Designing a small helical binder against CysL

A histidine on one of the target's helices was the landmark of this site, flanked by a leucine and a second histidine, with a loop running alongside. The target was CysL, an HTH-type transcriptional regulator from Actinomycetes, and the binder was a miniprotein of 65 residues. Every structure and outcome here was computed, so each is a prediction about binding and none is a measurement.

The target sequence was: MTELMKAPRFSLRQLSYFVAIAETGTISAAAERLHISQPAVSLALNDLERALKVQLCVRRKSHGITLTPTGNQVLRRARQLLRQAEDLEGEASAGEGPLTGVLSVGCFVTMAPTVLPPLLQGFSALHPGLTVDFTEDTQDVLQRRLLSGELDLAVIYDMDVLPEMARAELFSVRPHILLAADHPLADRPAVSLHDVAEEPMVLLDAPPSSHHSLGLCHRFGMVPRVSYRPGTYEVARALVGRGLGYSILVQRPANDRTYEGFRVAVKEIAEPVDAEAVLLAWPRAVRLNRRAEEFLRFCRGAARSDGVMSPTAEA

The starting design was: SVIEIGKELIEIAKEIVRELYGEEKAKEVEEQGKKYIEVAEKRGVTDLNEVVENIYIFVKVVVED

The predicted pose of the binder on its target:
């Protein structure tokens, strides 16, 4: 190898300003977040575009900034580079002090209320100098954000996980049938999928949940009658609580009442359904930084401890 | 009819599965297809999107098993 590595014509500072623009949507919001002037942010963007010889952003009078297709590709790579730069600085000072900086964690929206709070409480207490930034979304969006570098880690089910993802199993939870408390079958310890096949199904539609629930039914020869497709977990519970149908859900809140105060009953599925693994996921091509490694260690330790992540989960 | 379109889609899926995954998987698609069609006829299904979704799902279950 006879050629020298050349320094890029752009800087990490230019990348960080571009990322701020992309995340906030306007030059003014990016400038505020960065604590610098709007002209400085605009100049850095123009310099970056000149250095790369591409247009990354389109300025719109009424809508701020949007990214070009190339801008989205550069954004994904810019986040990865900035994270690696942070890792370099952190590795150089490893063993000198406590964890600092920002850890960005995603969580699948349907499990976040039961899984995220114990993890955040426990991990933040151990690392008070570290900022844990988190977001909740569907698993397809979370995986895209992992690949783009927007997230360091995500807590998701082992459902439609991309092959690019490394994963660590934390615990597992069996799916259940949710019924109104006054349903004729609500007093049974287990209910067959076929017992509810002709009843209205409330199908939670937070990707990939609907395909997983429908697949479960079809695996056991049951064709559900889907009557509702709510996008959030509690709306699904509320529809069931009002007697509008049954649902098939995975997480098991400790509270057996909906927000409206209607009681629901969690029933074991009589058929031999598999438990659903809850994973920590990250891109396989990316080595975890020190912050993310400590979070992984914490989550594994918490999964072995009863009641830390989910008091009703089977580990 | 939507049911007849569903039967045609199941035959197409069965042949694709036979070519890609073999005869045993194609037989599983046929069995699931007969079961689904019986249920869909009994319920009087008229929504093509519902038929397509159910076929997609049970084919996915067979090939991922």
């Amino acid at each position: 190898m006879t050629e020298l590595m050349k320094a890029p014509r752009f800087s990490l500072r230019q990348l960080s300003y571009f990322v701020a623009i992309a995340e906030t949507g306007t030059i003014s919001a990016a400038a505020e977040r960065l604590h610098i002037s709007q002209p400085a942010v605009s100049l850095a963007l123009n310099d970056l575009e000149r250095a790369l010889k591409v247009q990354l952003c389109v300025r719109r009078k009424s809508h701020g900034i949007t990214l070009t297709p190339t801008g989205n590709q550069v954004l994904r790579r810019a986040r990865q580079l900035l994270r690696q730069a942070e890792d370099l600085e952190g590795e150089a000072s490893a063993g000198e002090g406590p964890l600092t900086g920002v850890l960005s964690v995603g969580c699948f929206v349907t499990m976040a209320p039961t899984v995220l709070p114990p993890l955040l409480q426990g991990f933040s207490a151990l690392h008070p100098g570290l900022t844990v930034d988190f977001t909740e979304d569907t698993q397809d969006v979370l995986q895209r954000r992992l690949l783009s570098g927007e997230l360091d880690l995500a807590v998701i089910y082992d459902m439609d996980v991309l092959p690019e993802m490394a994963r660590a199993e934390l615990f597992s939870v069996r799916p259940h049938i949710l019924l109104a408390a006054d349903h004729p079958l609500a007093d049974r310890p287990a209910v067959s999928l076929h017992d509810v096949a002709e009843e209205p199904m409330v199908l939670l539609d937070a990707p990939p949940s609907s395909h997983h629930s429908l697949g479960l039914c079809h695996r056991f020869g049951m064709v559900p009658r889907v009557s509702y497709r709510p996008g959030t977990y509690e709306v699904a519970r509320a529809l069931v609580g009002r007697g509008l149908g049954y649902s098939i859900l995975v997480q098991r809140p400790a509270n057996d009442r909906t927000y409206e105060g209607f009681r629901v009953a969690v029933k074991e599925i009589a058929e031999p359904v598999d438990a659903e693994a809850v994973l920590l996921a990250w891109p396989r091509a990316v080595r975890l930084n020190r912050r993310a490694e400590e979070f992984l260690r914490f989550c594994r330790g918490a999964a072995r401890s009863d009641g830390v992540m989910s008091p009703t989960a089977e580990a | 009819s939507v049911i007849e379109i569903g039967k045609e889609l199941i035959e197409i899926a069965k042949e694709i599965v036979r070519e890609l995954y073999g005869e045993e998987k194609a037989k599983e698609v046929e069995e699931q297809g007969k079961k689904y069609i019986e249920v869909a006829e009994k319920r009087g299904v008229t929504d093509l999107n519902e038929v397509v979704e159910n076929i997609y799902i049970f084919v996915k279950v067979v090939v991922e098993d």

That histidine was the target's H218. In the starting model, the binder's third helix lay against it: N54 hydrogen-bonded to it, F58 touched it, and I57 reached across it to L214 and H211. Binder residues E53, K60 and D65 formed salt bridges with the target's R229, D160 and R219, respectively. The binder's second helix faced the loop, with Y36 and V39 on the target's V223 and R43 between its E198 and R225. Each variant was made from the baseline, meaning the best design so far, and compared with it.

The first variant, N54Q, ranked lower than the starting design and was set aside. Glutamine carries the same amide as asparagine on a longer arm, and it kept both the hydrogen bond and the packing with the target's H218. The contacts did not explain the loss.

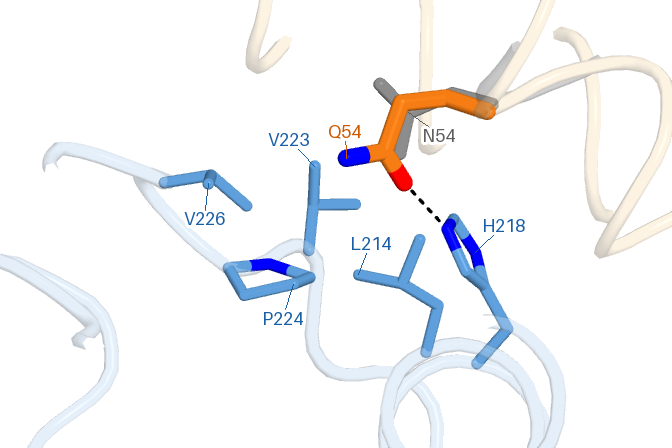
N54Q beside the target's L214, H218 and P224, with the old side chain in gray, the new one in orange and target residues in blue. In every panel, a dashed line is a polar contact in that particular model; the discussion ignores those that don't recur across predictions.

With Q32R+R43W, the modelled interaction got stronger. On the binder's second helix, Q32 had only grazed the target's H218, whereas arginine hydrogen-bonded to its backbone. R43 gave up its salt bridge to E198 and its backbone hydrogen bonds to A197 and V223, but the change also removed a positive charge from beside the target's R225. Tryptophan lay against E198 and R225, and the binder's K42 took over the salt bridge. A broad, neutral ring plausibly suited a spot between opposite charges, though the credit belonged to the pair. This became the baseline.

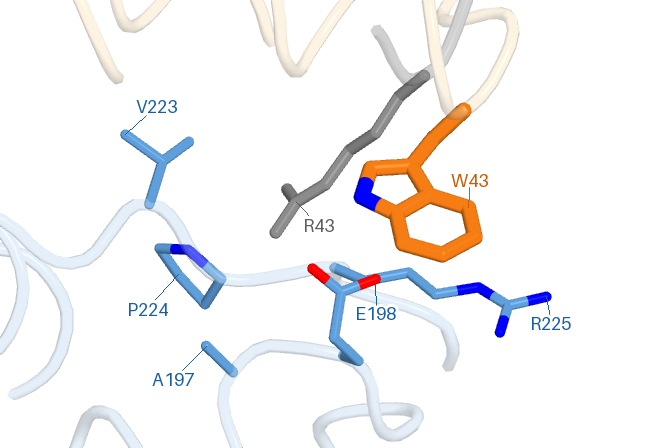
R43W with the target's A197, E198, V223 and R225.

W43L+I57M ranked far lower. The model could not place this binder with confidence, so there were no new contacts to read. The ring on the target's E198 and R225 had become a smaller aliphatic group, and the branched side chain on H211, L214 and H218 had become a flexible one. Either could have been responsible.

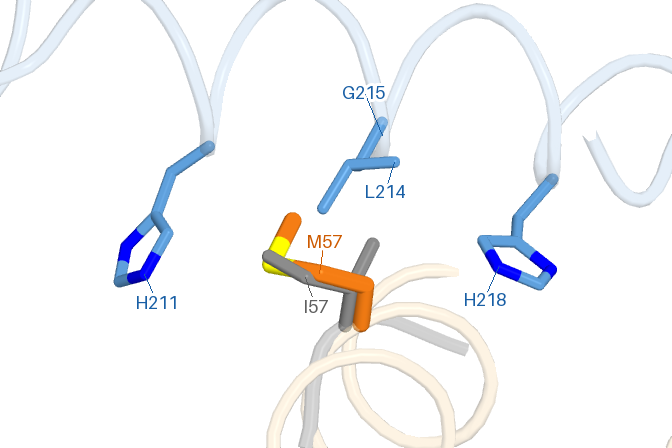
I57M among the target's H211, L214, G215 and H218.

R32K+E53I left the modelled interaction about where it was, and the baseline stood. Lysine kept the hydrogen bond to the backbone of the target's H218, suggesting that either long, basic side chain could reach it. Isoleucine at 53, on the third helix, lost the salt bridge to R229 and only brushed H211 and L214. In this pairing, that bridge appeared dispensable.

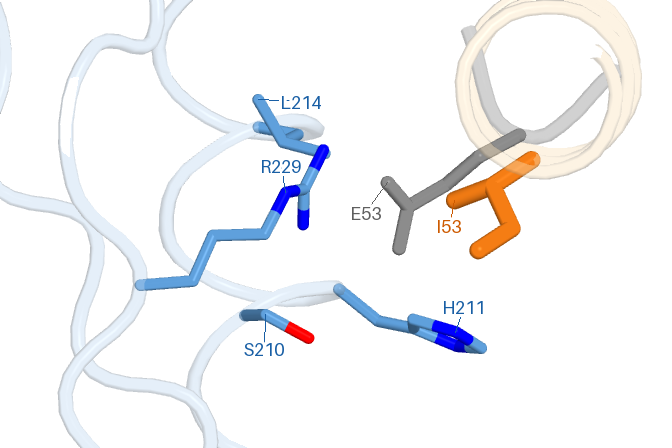
E53I near the target's H211, L214 and R229.

Y36F+E50R made the modelled interaction much weaker. Phenylalanine still rested on the target's V223, as tyrosine had. At 50, on the third helix, glutamate had hardly met V226, while arginine lay against it and hydrogen-bonded to its backbone. It also brought a positive charge close to the target's R229. Repulsion may have outweighed the new contacts, although the missing tyrosine hydroxyl could also have mattered.

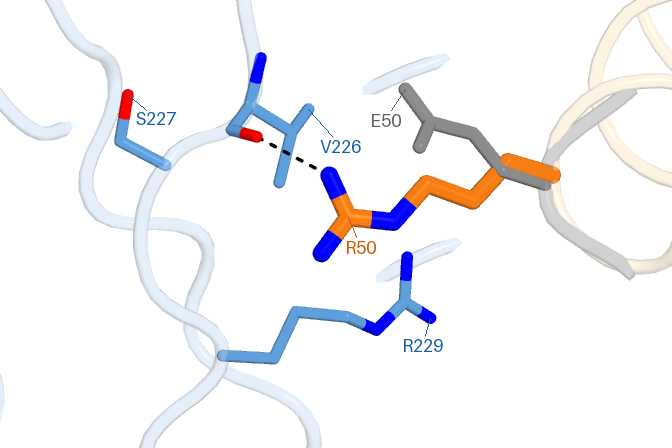
E50R with the target's V226, S227 and R229.

W43E+I57Q also ranked far below the baseline, and no reliable binding arrangement emerged. Glutamate would have put a negative charge where tryptophan had touched the target's acidic E198, and glutamine would have put a polar amide against L214. Both were plausible liabilities, but their effects could not be separated.

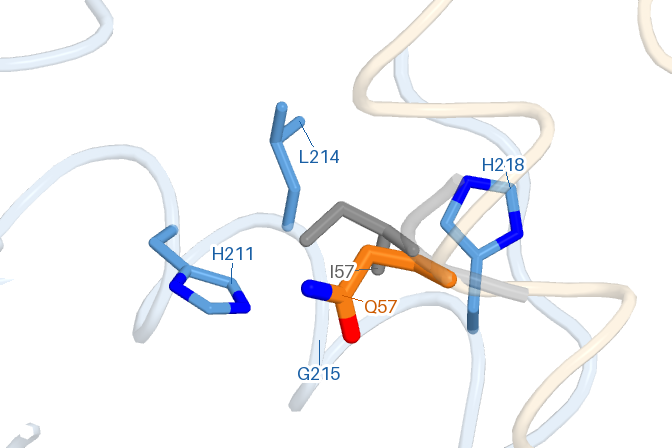
I57Q among the target's H211, L214, G215 and H218.

For Y36A+V39L, the modelled interaction was weaker. Both binder positions had touched the target's V223. Leucine still did, but alanine was too short to keep a steady contact, and N54 lost its packing against H218. A new hydrogen bond from the binder's E53 to H211 and a contact from V61 to H218 did not make up the difference. Uncovering part of the hydrophobic V223 was one possible cost.

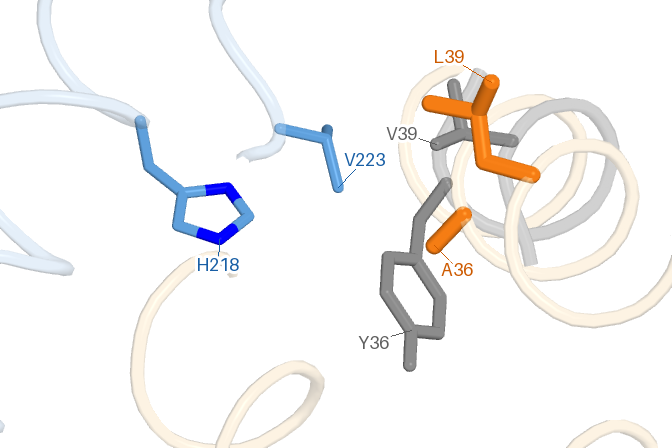
Y36A+V39L beside the target's H218 and V223.

W43R+N54Y fell far down the ranking. Arginine at 43 regained its salt bridge to the target's E198 and hydrogen-bonded to the backbone nearby, but it again sat close to R225, and the binder's K42 lost its own bridge. Tyrosine at 54 left H218 for the loop, touching V223 and P224 and bonding to the backbone of M222. The new hydrogen bonds apparently did not repay what the pair had given up.

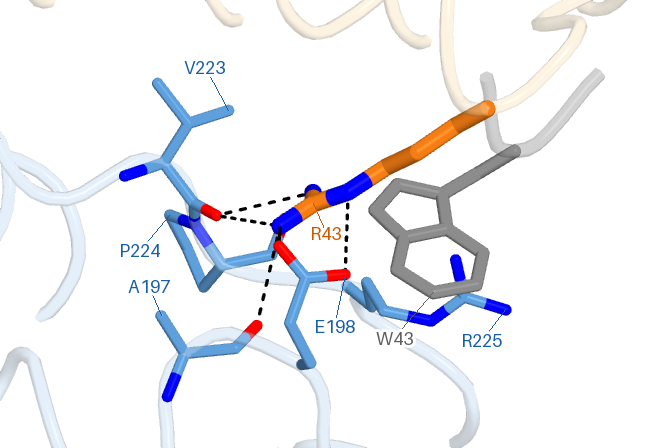
W43R with the target's A197, E198, V223, P224 and R225.

E53M, made alone, weakened the modelled interaction. Methionine stayed against the target's H211 and L214 but could not form the salt bridge to R229, and the binder's Y56 slipped off H211. Both losses had also occurred with R32K+E53I, at no apparent cost, so neither fully explained the result. Glutamate simply ranked above methionine here and was kept.

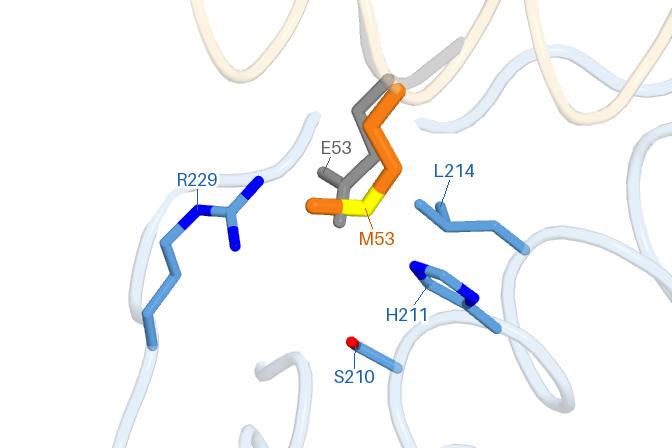
E53M near the target's H211, L214 and R229.

V39K ranked higher and became the baseline. Valine, on the second helix, had touched only the target's V223. Lysine kept that contact and added a salt bridge to E198. Because this was a single substitution, the gain could be assigned to it. The likely reason was that lysine offers both a hydrocarbon stem for a hydrophobic neighbour and a charged tip for an acidic one.

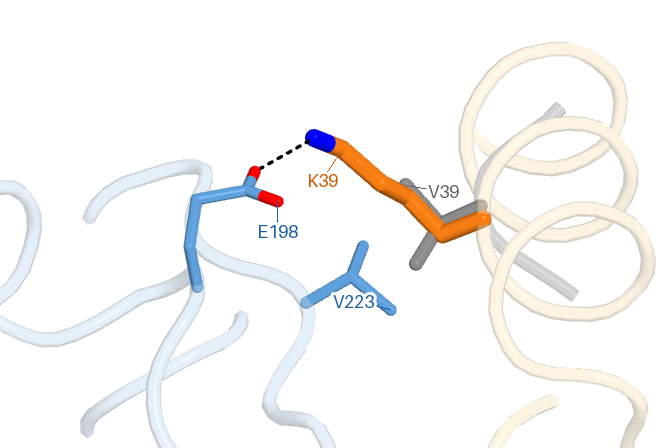
V39K with the target's E198 and V223.

E50D+N54Q strengthened the modelled interaction, and both substitutions were carried forward. Aspartate at 50, like glutamate, only skimmed the target's V226. Glutamine at 54 kept the hydrogen bond to H218, and now also nestled against L214 and P224 and bonded to the backbone of P224, linking the target's helix and loop. Elsewhere, the binder's K35 reached V223, E53 hydrogen-bonded to H211, and V61 met H218.

N54Q by itself had ranked lower in the starting design. Its value therefore seemed to depend on its surroundings, whether the shorter acid one turn away or the substitutions adopted in between.

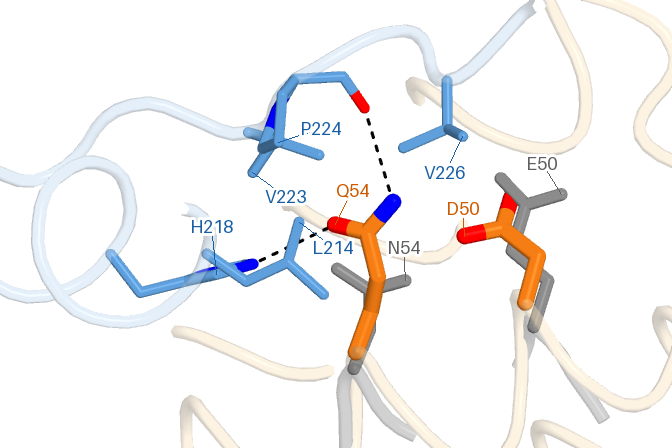
E50D+N54Q beside the target's L214, H218, P224 and V226.

W43R+Q54K ranked far lower, with the binder's position left uncertain. In the baseline, W43 had come to lie across the target's E198, V223, P224 and R225, with a hydrogen bond to E198. The variant removed that ring along with the amide linking H218 and P224. It also added positive charge facing a surface that already carried R225 and R229, which may have compounded the loss.

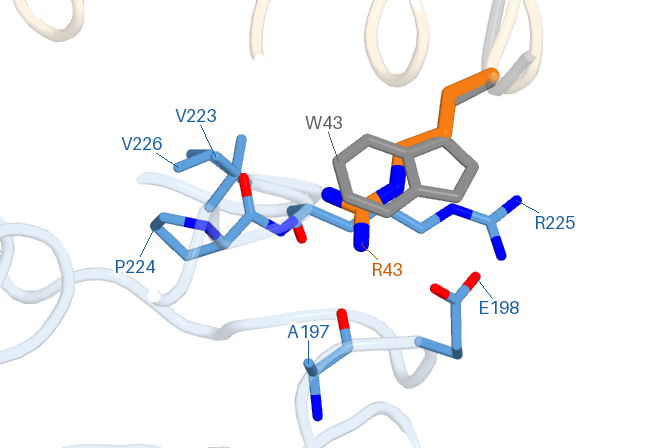
W43R with the target's E198, V223, P224 and R225, the variant laid onto the earlier design's pose.

I57A made no real difference to the ranking, and the baseline kept its isoleucine. Alanine lost the target's H211 but still touched L214 and H218, while the binder's E53 came near the like charge of D205. Although position 57 sat in the middle of the helical contact, its bulk seemed to contribute little.

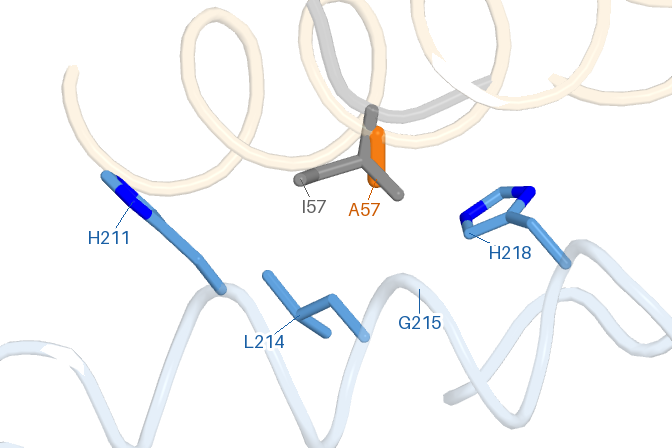
I57A among the target's H211, L214, G215 and H218.

With I57Y, the modelled interaction got weaker. Tyrosine kept the contacts of isoleucine, added the target's G215 and hydrogen-bonded to H211. However, the binder's E53 lost its hydrogen bonds to S210 and H211, and K35 came away from V223. The large ring may have shifted the binder, improving its own contacts at the expense of others.

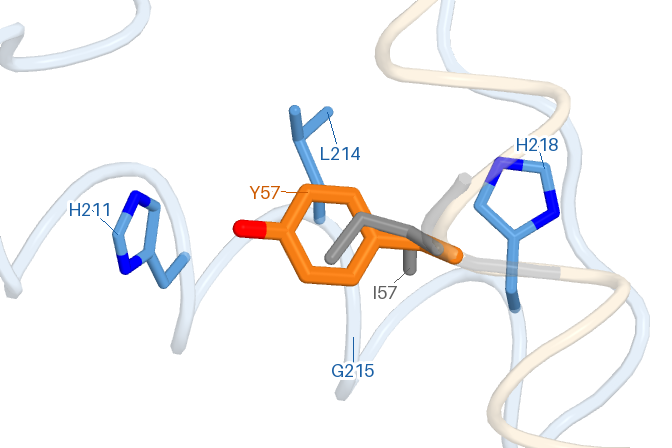
I57Y among the target's H211, L214, G215 and H218.

W43F+K60E came in below the baseline. Phenylalanine still covered the target's E198, P224 and R225, but it missed V223 and lacked the ring nitrogen to hydrogen-bond to E198. On the third helix, K60 had by then been only lightly in touch with D160, and glutamate there bonded to H211. Meanwhile, the binder's E53 lost H211 and K35 lost V223. The smaller ring, the reversed charge or both could have caused the drop.

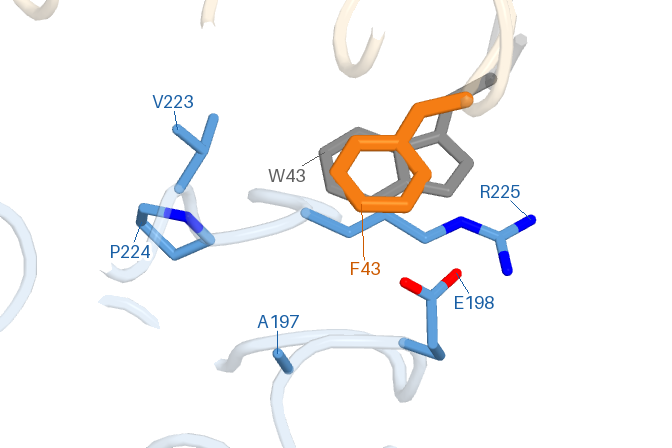
W43F with the target's E198, V223, P224 and R225.

Y36F+D47S ranked far lower and gave no dependable model of the complex. Y36 had rested on the target's V223, while D47, in a binder loop, had made no lasting contact with the target. Both variants containing Y36F had now fared badly, but each carried another substitution, and removing the whole ring in Y36A+V39L had cost less. The contacts left this unexplained.

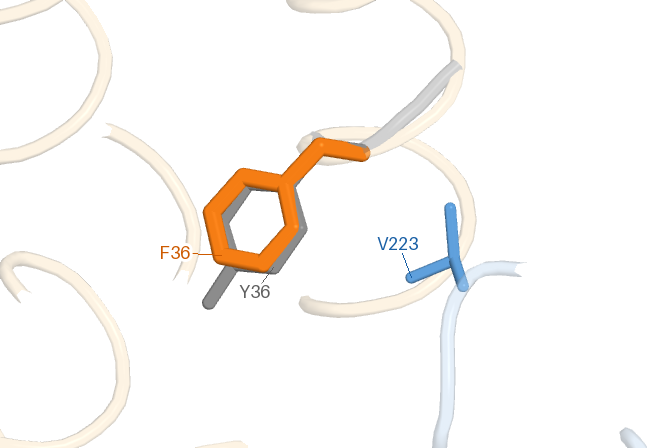
Y36F beside the target's V223, the variant laid onto the earlier design's pose.

R32Y+I57L likewise dropped far below the baseline, and the model found no placement it could trust. Arginine at 32 had hydrogen-bonded to the backbone of the target's H218, a job a rigid ring might do poorly. Leucine changed the branching of the side chain against H211, L214 and H218. The tolerance for alanine at 57 cast some suspicion on R32Y, but leucine could have fitted badly where alanine merely left space.

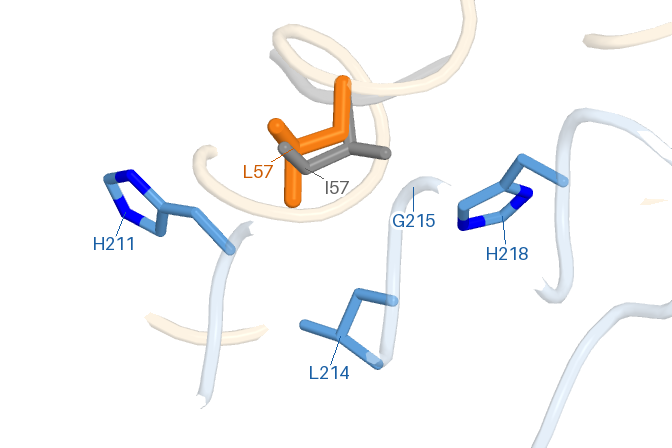
I57L among the target's H211, L214, G215 and H218.

The best design overall was thus the baseline carrying Q32R+V39K+R43W+E50D+N54Q. It ranked far higher than the start, and its interface was predicted with confidence.

Its sequence was: SVIEIGKELIEIAKEIVRELYGEEKAKEVEERGKKYIEKAEKWGVTDLNDVVEQIYIFVKVVVED

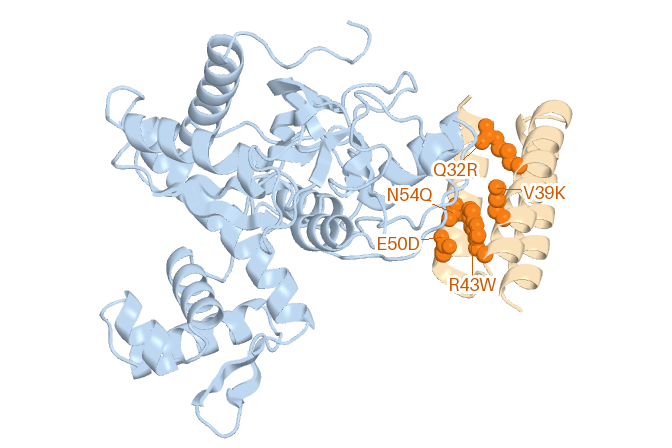
The whole final complex, with the target in pale blue, the binder in pale orange and the side chains that differ from the start as orange spheres.

So what did this target want from a binder? Along its loops, the predictions favored tryptophan at binder position 43, spread over E198, V223, P224 and R225. Every variant that replaced it ranked lower, though always with a second substitution. They favored lysine at 39, touching V223 and pairing with E198 alongside the binder's K42, and retaining tyrosine at 36 against V223.

Around the target's H218, they favored a long, basic side chain at 32 to reach the backbone, and an amide at 54, with glutamine preferred in the later design that also carried aspartate at 50. Glutamate at 53 served S210, H211 and R229, although its salt bridge was not always needed. Position 57 accepted isoleucine or alanine, with the binder's Y56, F58 and V61 completing the contact along the target's helix.

The predictions went against tyrosine at 57 and methionine at 53 and, less certainly, against positive charge close to the target's R225 or R229. They also gave no reason to chase extra contacts at one position, since several side chains gained some while the modelled interaction as a whole got weaker.